The target, an Ig-like domain-containing protein from Neoptera, has this sequence: MDFLCFRVTDPPEITLKPKSQQVLNGSVVAFYCAARGDPNPSLYWRKNGKRVSENASRYKLMNFTQPGISLLKIEPVRLQRDNATYECIAENGVGDPVSVEATLTVIEGKSLA

The starting design, a 63-residue minibinder, has this sequence: SVEEIARRIRRFFGPEFAKIYAELYRSGDKEDLEVLYNALKAQAGDDEETREALEAMRRAIRQ

A model of the two together, with the target as the first chain:
């Protein structure tokens, strides 16, 4: 019996897209992304085209025990510096990786009237 | 209960957010739960049931 001949695969499909956000300087924000596929996809993030490192000082990557879900947390966000396009990428070795983008706009606090 | 709140989140925001809520709640990470609450509140519609679900979530986070 050759069980390798019966493998079923599906390319990744993003099922939860990160949402663009506008937030106050100094806030804590998160982007959420989820994908499905067979094998279960791996998820990772890019900021302006550069992969986000787990070693970045204000950036926390969280993968969940349930496969195909990822969180990118920025604590805190900084004016100008974190204004960027953040991309979630899902890949599982079947077909091409898929991706989706969201933007972060960091603003100063509400001005006094 | 966590199951009731997750069920409401699933209904109004989808199954992925329900799973995220349940896992963050189980880990006891109140900071991450507060961040999730704010994200869901920002994208929520104006209907009363969605607002009730968010308020129930908020109470559970801060108990």
């Amino acid at each position: 019996m050759d069980f390798l001949c019966f493998r079923v695969t599906d390319p990744p499909e993003i099922t939860l897209k990160p949402k663009s956000q506008q937030v106050l300087n100094g806030s804590v924000v998160a982007f959420y992304c989820a994908a499905r596929g067979d094998p279960n996809p791996s998820l990772y993030w890019r900021k302006n085209g550069k992969r986000v490192s787990e070693n970045a000082s204000r950036y926390k990557l969280m993968n969940f025990t349930q496969p195909g879900i990822s969180l990118l947390k920025i604590e805190p966000v900084r004016l100008q510096r974190d204004n960027a396009t953040y991309e979630c990428i899902a890949e599982n070795g079947v077909g091409d990786p898929v991706s989706v983008e969201a933007t972060l706009t960091v603003i100063e606090g509400k001005s006094l009237a | 209960s966590v199951e009731e709140i997750a069920r409401r989140i699933r209904r109004f925001f989808g199954p992925e957010f329900a799973k995220i809520y349940a896992e963050l709640y189980r880990s006891g990470d109140k900071e991450d739960l507060e961040v999730l609450y704010n994200a869901l509140k920002a994208q929520a519609g104006d209907d009363e049931e969605t607002r009730e679900a968010l308020e129930a979530m908020r109470r559970a986070i801060r108990q």

The site lies mostly on the target's strands, which present the nonpolar or aromatic side chains of L16, V28, V29, A30, Y32, A34, F64 and I69. Among its polar residues are T15 and K73 in strands, and K19, T65, Q66 and E75 in loops. The binder meets this surface with two helices. Helix 2 contributes E16, F17, K19, I20, E23 and L24, while helix 3 contributes E31, D32, V35, L36, A39 and Q43.

Every structure and outcome here is computed rather than measured, with each effect judged by comparing predicted interfaces. Each step makes one substitution in the reference, meaning the best design so far, which at first is the starting design.

## Step 1: V35F

V35F, in helix 3, is predicted to be very harmful. In the reference, the binder's V35 rests against the target's V28, V29 and A30. With phenylalanine there, the binder cannot be placed on the target with confidence, so there are no new contacts to examine. A likely reason is that the helix lies too close to the strand to admit a large, rigid ring. The starting design remains the reference.

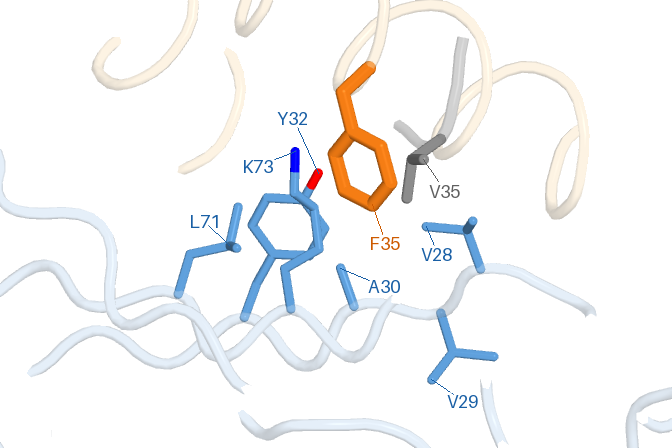
V35F beside the target's V28, V29, A30 and Y32, with the old side chain in gray, the new one in orange and target residues in blue. Dashes in these pictures mark polar contacts in a single prediction; the description keeps to bonds found in a majority of the models.

## Step 2: I20M

With I20M, in helix 2, the design comes out behind in the prediction. Isoleucine lies against the target's Y32, F64 and I69, whereas methionine keeps F64 and I69 but gives up Y32.

Other contacts shift too. The binder's L36 no longer nestles against Y32, and its E16 exchanges packing with the target's T15 and L16 for I69. The binder's Q43 gains hydrogen bonds with the target's K19 and Y32, yet these do not make up the difference. Branched isoleucine probably fills this hydrophobic patch better than a slender, flexible chain, and I20 stays.

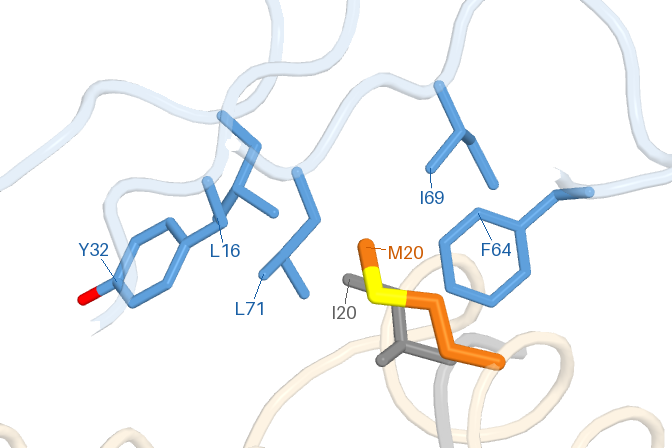
I20M among the target's L16, Y32, F64 and I69.

## Step 3: F17Y

F17Y, also in helix 2, is predicted to be very helpful. Tyrosine lies against the target's L16 and Y32, just as phenylalanine does, and elsewhere the binder's E31 gains a salt bridge with the target's K73.

The substitution preserves the aromatic ring and adds a hydroxyl, which could suit a partly exposed position. No hydrogen bond from that hydroxyl to the target appears, however, and the local contacts do not explain so large a gain. The design with Y17 becomes the reference.

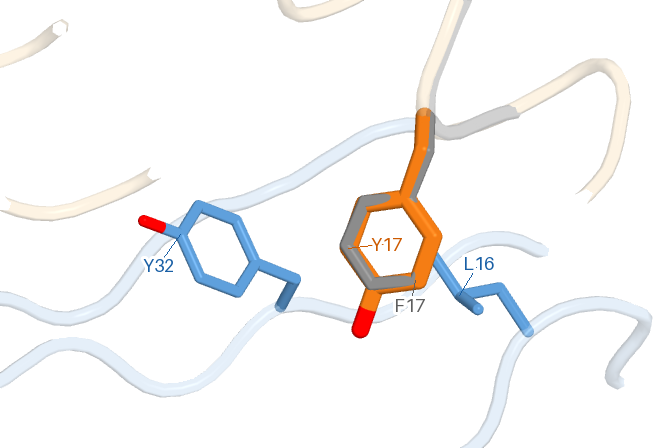
F17Y next to the target's L16 and Y32.

## Step 4: V35T

The prediction puts V35T behind the reference. Threonine still touches the target's V29 and A30 but loses V28. The salt bridge from the binder's E31 to the target's K73 also goes, as does the contact between the binder's Q43 and the target's K19.

Threonine has nearly the shape of valine, with a hydroxyl in place of one methyl group. The result therefore suggests that this spot favors a nonpolar surface as well as a particular size. V35 is retained.

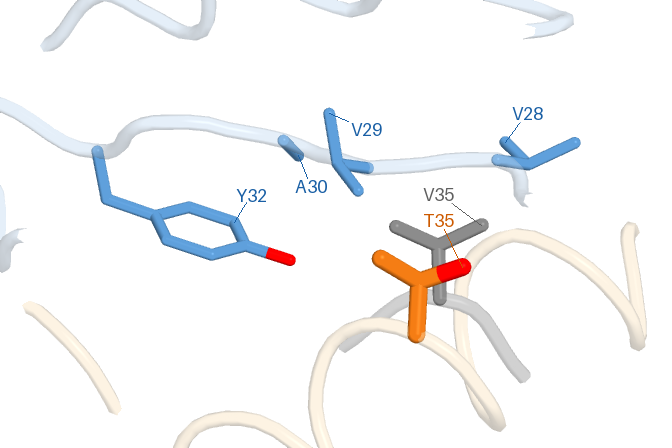
V35T facing the target's V28, V29, A30 and Y32.

## Step 5: E23P

E23P, in helix 2, comes out far behind in the prediction. The binder's E23 lies along the target's F64 and T65, and forms hydrogen bonds with both the side chain and the backbone of T65. The proline variant yields no reliable model of the complex.

Proline cannot supply those bonds, and it lacks the backbone amide hydrogen that helps hold a helix together. Lost contacts and a distorted helix are both plausible causes, and this substitution cannot separate them. The reference is unchanged.

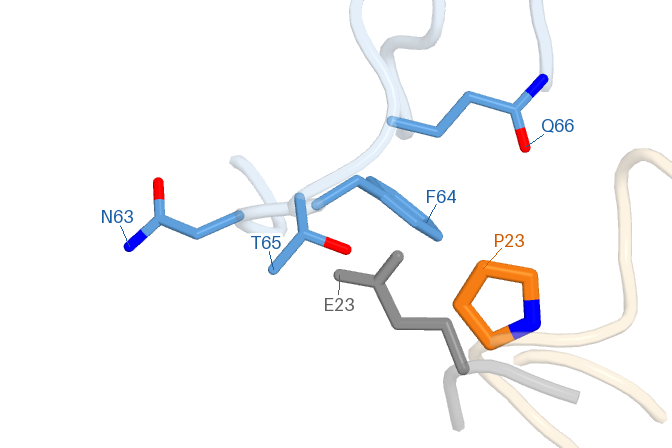
E23P near the target's F64, T65 and Q66.

## Step 6: A42R

Introducing A42R into helix 3 is predicted to be helpful. Alanine makes no consistent contact with the target, whereas arginine reaches out to form a hydrogen bond with the target's Q21 and to lie against V23. Its long nonpolar stem and polar tip seem well matched to a valine and a glutamine that sit close together.

The salt bridge between the binder's E31 and the target's K73 disappears, so the design can improve without it. The new reference carries both F17Y and A42R.

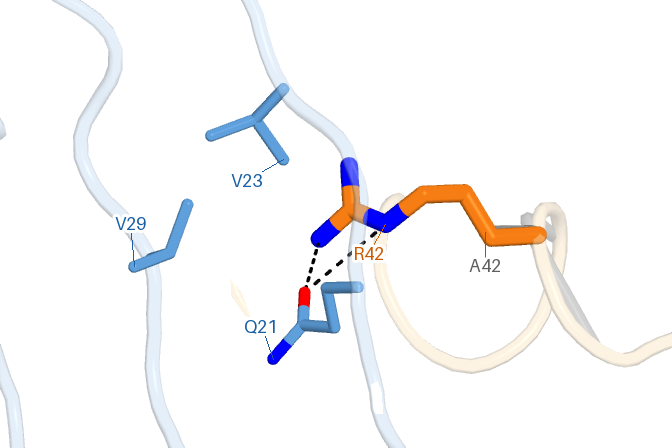
A42R with the target's Q21, V23 and V29.

## Step 7: Y17L

Y17L is predicted to do a great deal of harm. Leucine touches the same target residues as tyrosine, L16 and Y32, so the identity of the partners does not account for the loss. One inference is that a short, branched side chain covers them less well than a broad, flat ring. Being hydrophobic is apparently not enough at this position, and Y17 is kept.

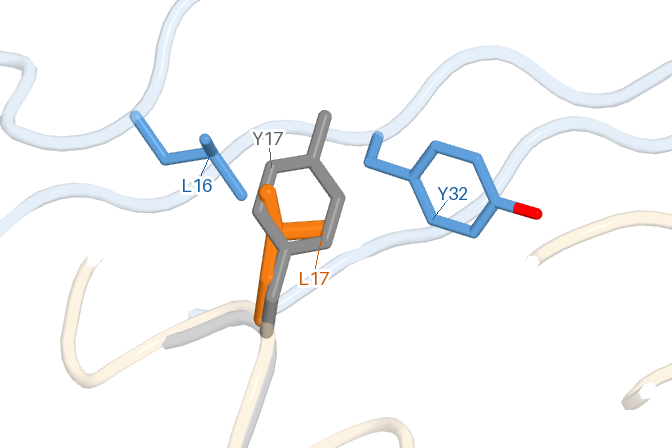
Y17L alongside the target's L16 and Y32.

## Step 8: E34M

In the prediction, E34M is harmless but brings no gain. Neither glutamate nor methionine at this helix 3 position makes a lasting contact with the target. Although it is next to the binder's V35 in sequence, a helix turns about 100 degrees per residue, so neighbors can face quite different surroundings. The added nonpolar surface seems to have nothing to meet, and the reference keeps E34.

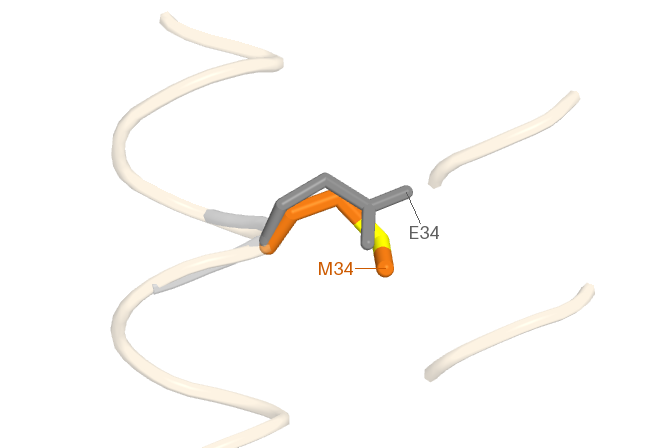
E34M, with no target residue close enough to be drawn.

## Step 9: V35A

V35A leaves the design far behind in the prediction. Where valine sits against the target's V28, V29 and A30, alanine only grazes A30 and Y32. Over in helix 2, the binder's L24 also loses contact with the target's F64.

Alanine is excellent at forming helices, but removing valine's methyl groups probably leaves a gap at the interface. Together with the phenylalanine result, this points to a narrow range of acceptable sizes. Valine stays.

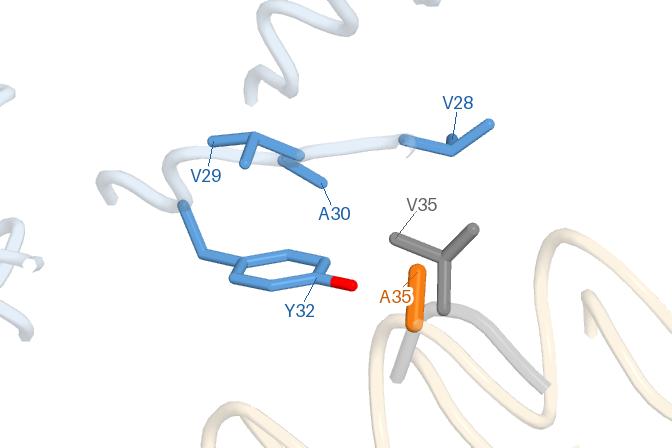
V35A opposite the target's V28, V29, A30 and Y32.

## Step 10: R42K

R42K is predicted to be harmful. Lysine merely brushes the target's Q21, Q22 and V23, without arginine's hydrogen bond to Q21 or its close fit against V23. The contact between the binder's L24 and the target's F64 is lost as well.

Both side chains are positive, so charge alone is unlikely to explain what arginine offers. Its greater reach and its flat guanidinium group, with several hydrogen bond donors, are more probable reasons. R42 is carried forward.

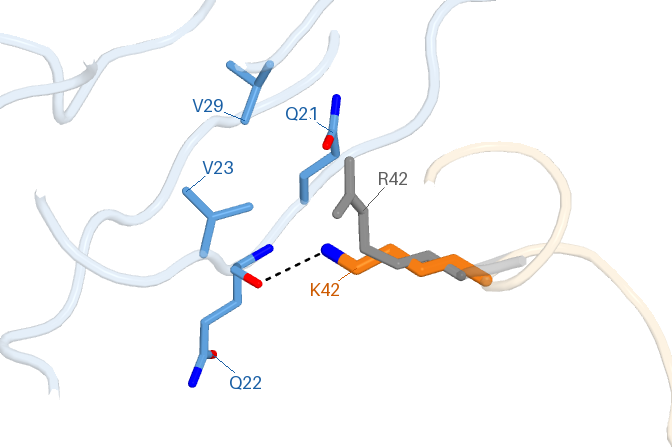
R42K near the target's Q21, Q22 and V23.

## Step 11: K19R

K19R, in helix 2, comes out level with the reference in the prediction. The binder's lysine lies against the target's Q66 and, in the current reference, forms a hydrogen bond with it. Arginine keeps the contact but not the bond.

That bond thus appears to contribute little, perhaps because water competes for it at a loop. The same pair of amino acids that differ at position 42 look interchangeable here. With nothing gained, K19 remains.

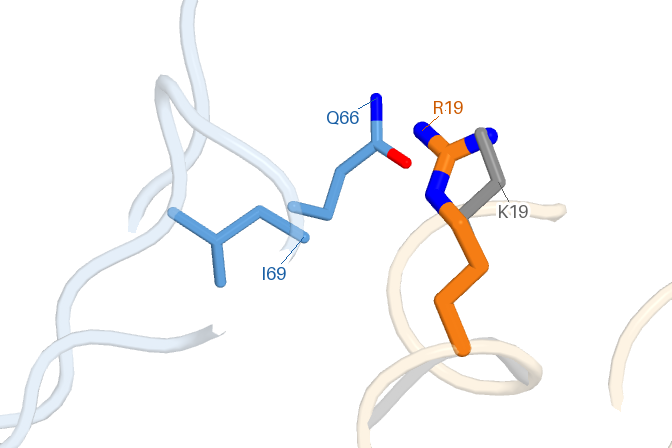
K19R beside the target's Q66 and I69.

## Step 12: Y17M

With Y17M, the design falls behind in the prediction. Methionine again meets the target's L16 and Y32, so the contacts alone do not show why.

The loss is smaller than with leucine, possibly because a longer, flexible chain can follow more of the surface that the ring covers. Of the residues tried at position 17, tyrosine is favored over the other aromatic, phenylalanine, and over both aliphatic ones. It stays in the reference.

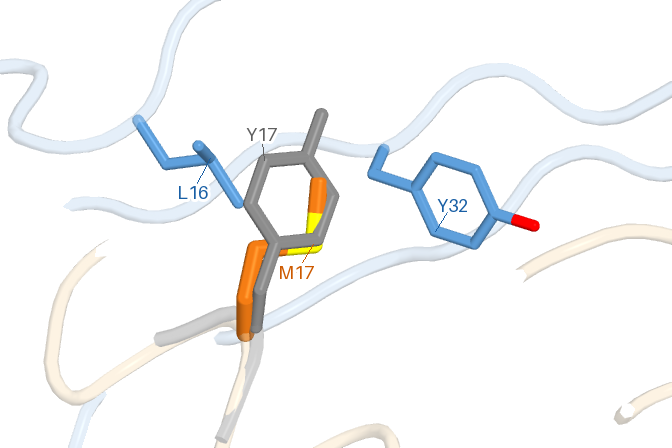
Y17M against the target's L16 and Y32.

## Step 13: L36V

The prediction finds L36V, in helix 3, very harmful. The binder's L36 lies against the target's Y32 and shares a hydrogen bond with it that involves the backbone. Valine still touches Y32, but that bond is gone, and the binder's V35 loses its contacts with the target's V29 and A30.

In exchange, the binder's E23 forms a hydrogen bond with the backbone of the target's Q66, and its A39 meets Y32, but these do not compensate. Valine is shorter and branches next to the backbone, which may change how helix 3 sits on the strand. L36 is retained.

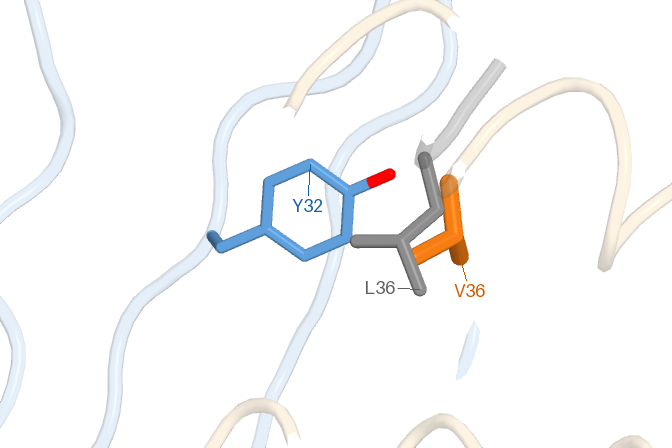
L36V next to the target's Y32.

## Step 14: V35T

V35T, now made in the reference that includes R42, is predicted to be harmful. Of valine's partners on the target, V28, V29 and A30, threonine keeps only V29. This agrees with step 4, so the added contacts at position 42 do not appear to relieve the preference for a nonpolar residue at 35. The reference stands.

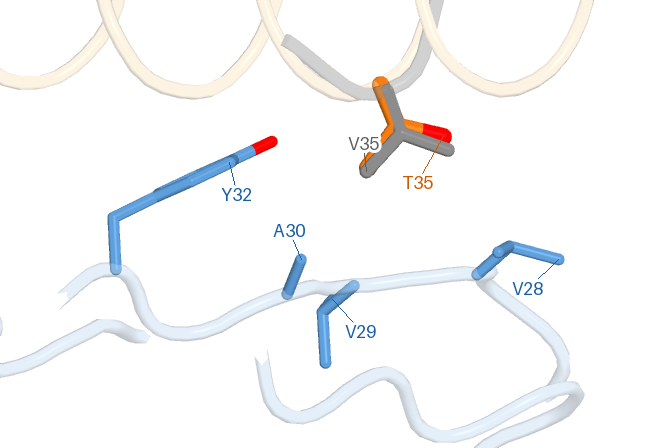
V35T with the target's V28, V29, A30 and Y32.

## Step 15: E31D

E31D, in helix 3, is predicted to be harmless, with no real change either way. In the reference, the binder's E31 lies close to the target's E75, bringing negative charges together. The shorter aspartate avoids that approach and makes no regular contact with the target. Since this brings no benefit, the repulsion is probably weak, as it can be when water screens the charges. E31 stays.

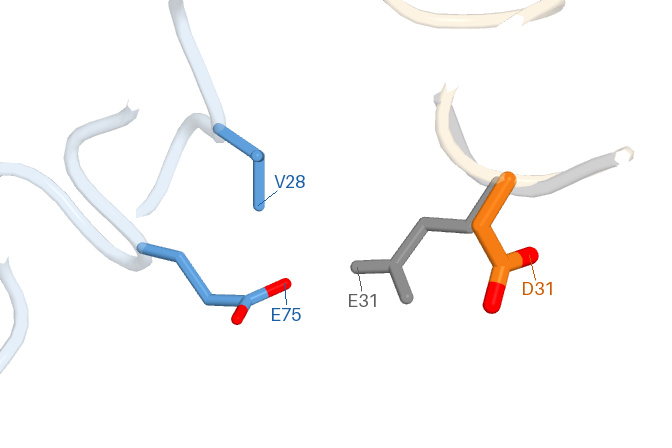
E31D near the target's V28 and E75.

## Step 16: L36M

L36M comes out about even with the reference in the prediction. Methionine preserves both the close contact with the target's Y32 and the backbone hydrogen bond.

Like leucine, and unlike valine, methionine has no branch next to the backbone, and its volume is close to leucine's. This probably lets the helix sit as before. It is an acceptable alternative, but the reference keeps L36.

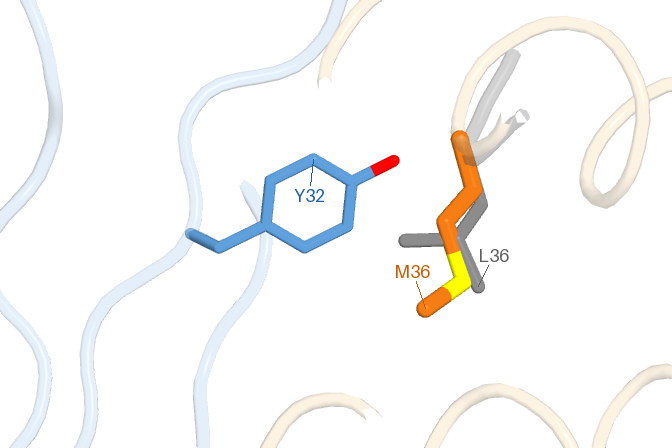
L36M beside the target's Y32.

## Step 17: E31Q

The predicted effect of E31Q is neutral. Glutamine removes the negative charge near the target's E75, touches V28 and forms a hydrogen bond with K73.

These changes look attractive, yet the design does no better. Glutamate, aspartate and glutamine all fare alike at position 31, which suggests that contacts here have little influence on the interface as a whole. The reference is left as it is.

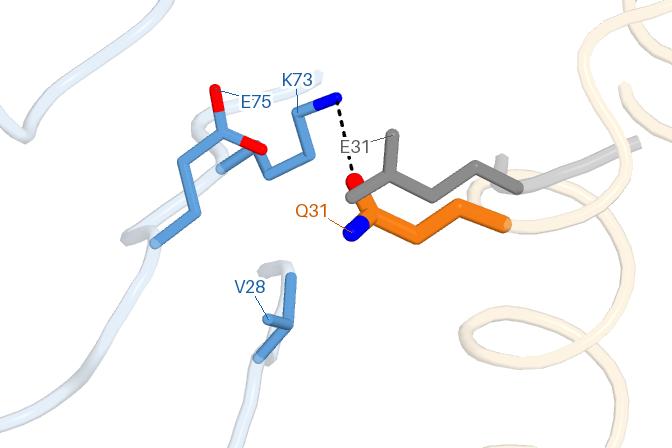
E31Q among the target's V28, K73 and E75.

## Step 18: L36W

L36W is predicted to be severely harmful. In place of leucine's close contact and backbone hydrogen bond with the target's Y32, there is no trustworthy arrangement of the complex at all.

An aromatic partner might seem a natural match for tyrosine, but tryptophan's double ring is probably too bulky for the space. With valine disfavored and methionine tolerated, position 36 appears to need roughly the size and reach of leucine, which is kept.

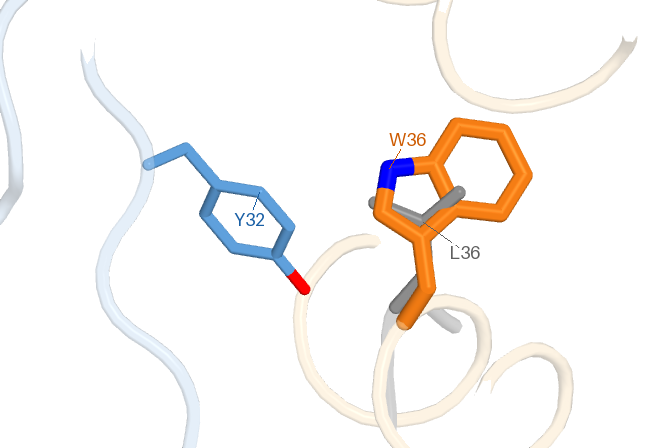
L36W by the target's Y32.

## The final design and the target's preferences

The best design carries F17Y and A42R. It comes out far ahead of the starting design in the prediction, and its interface is modelled with confidence. Its sequence is: SVEEIARRIRRFFGPEYAKIYAELYRSGDKEDLEVLYNALKRQAGDDEETREALEAMRRAIRQ

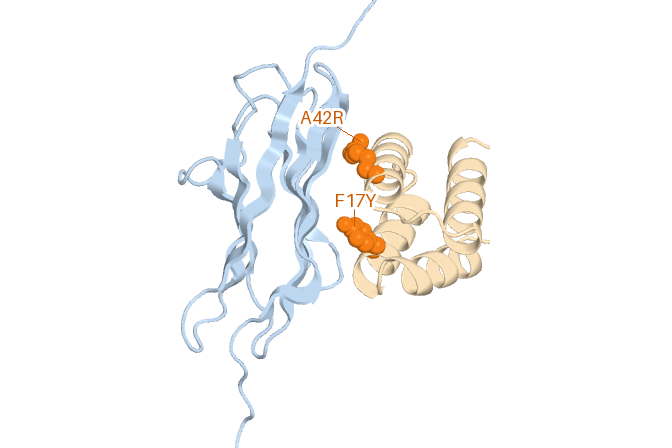
The whole final complex, with the target in pale blue, the binder in pale orange and the side chains that differ from the start as orange spheres.

The predictions favor a closely fitted hydrophobic center around the target's Y32. On helix 2, that means an aromatic ring at 17, preferably tyrosine, against the target's L16 and Y32, and isoleucine rather than methionine at 20 against Y32, F64 and I69. On helix 3, it means valine at 35 against the target's V28, V29 and A30, and leucine or methionine at 36 against Y32.

Around this center, the predictions favor arginine at 42, reaching the target's Q21 and V23, and keeping glutamate at 23 for the target's T65, although only proline was tried in its place. The binder's E16, L24, D32 and Q43 also make contacts, including a salt bridge from D32 to the target's K73, but their importance is untested. Positions 19, 31 and 34 accept the substitutions tried without benefit.

The changes to avoid, according to the predictions, are large rings at 35 or 36, alanine or threonine at 35, valine at 36, aliphatic residues at 17, proline at 23, and lysine in place of arginine at 42. At this site, the size and shape of the central side chains appear to matter most, and an extra polar contact is no guarantee of a better design.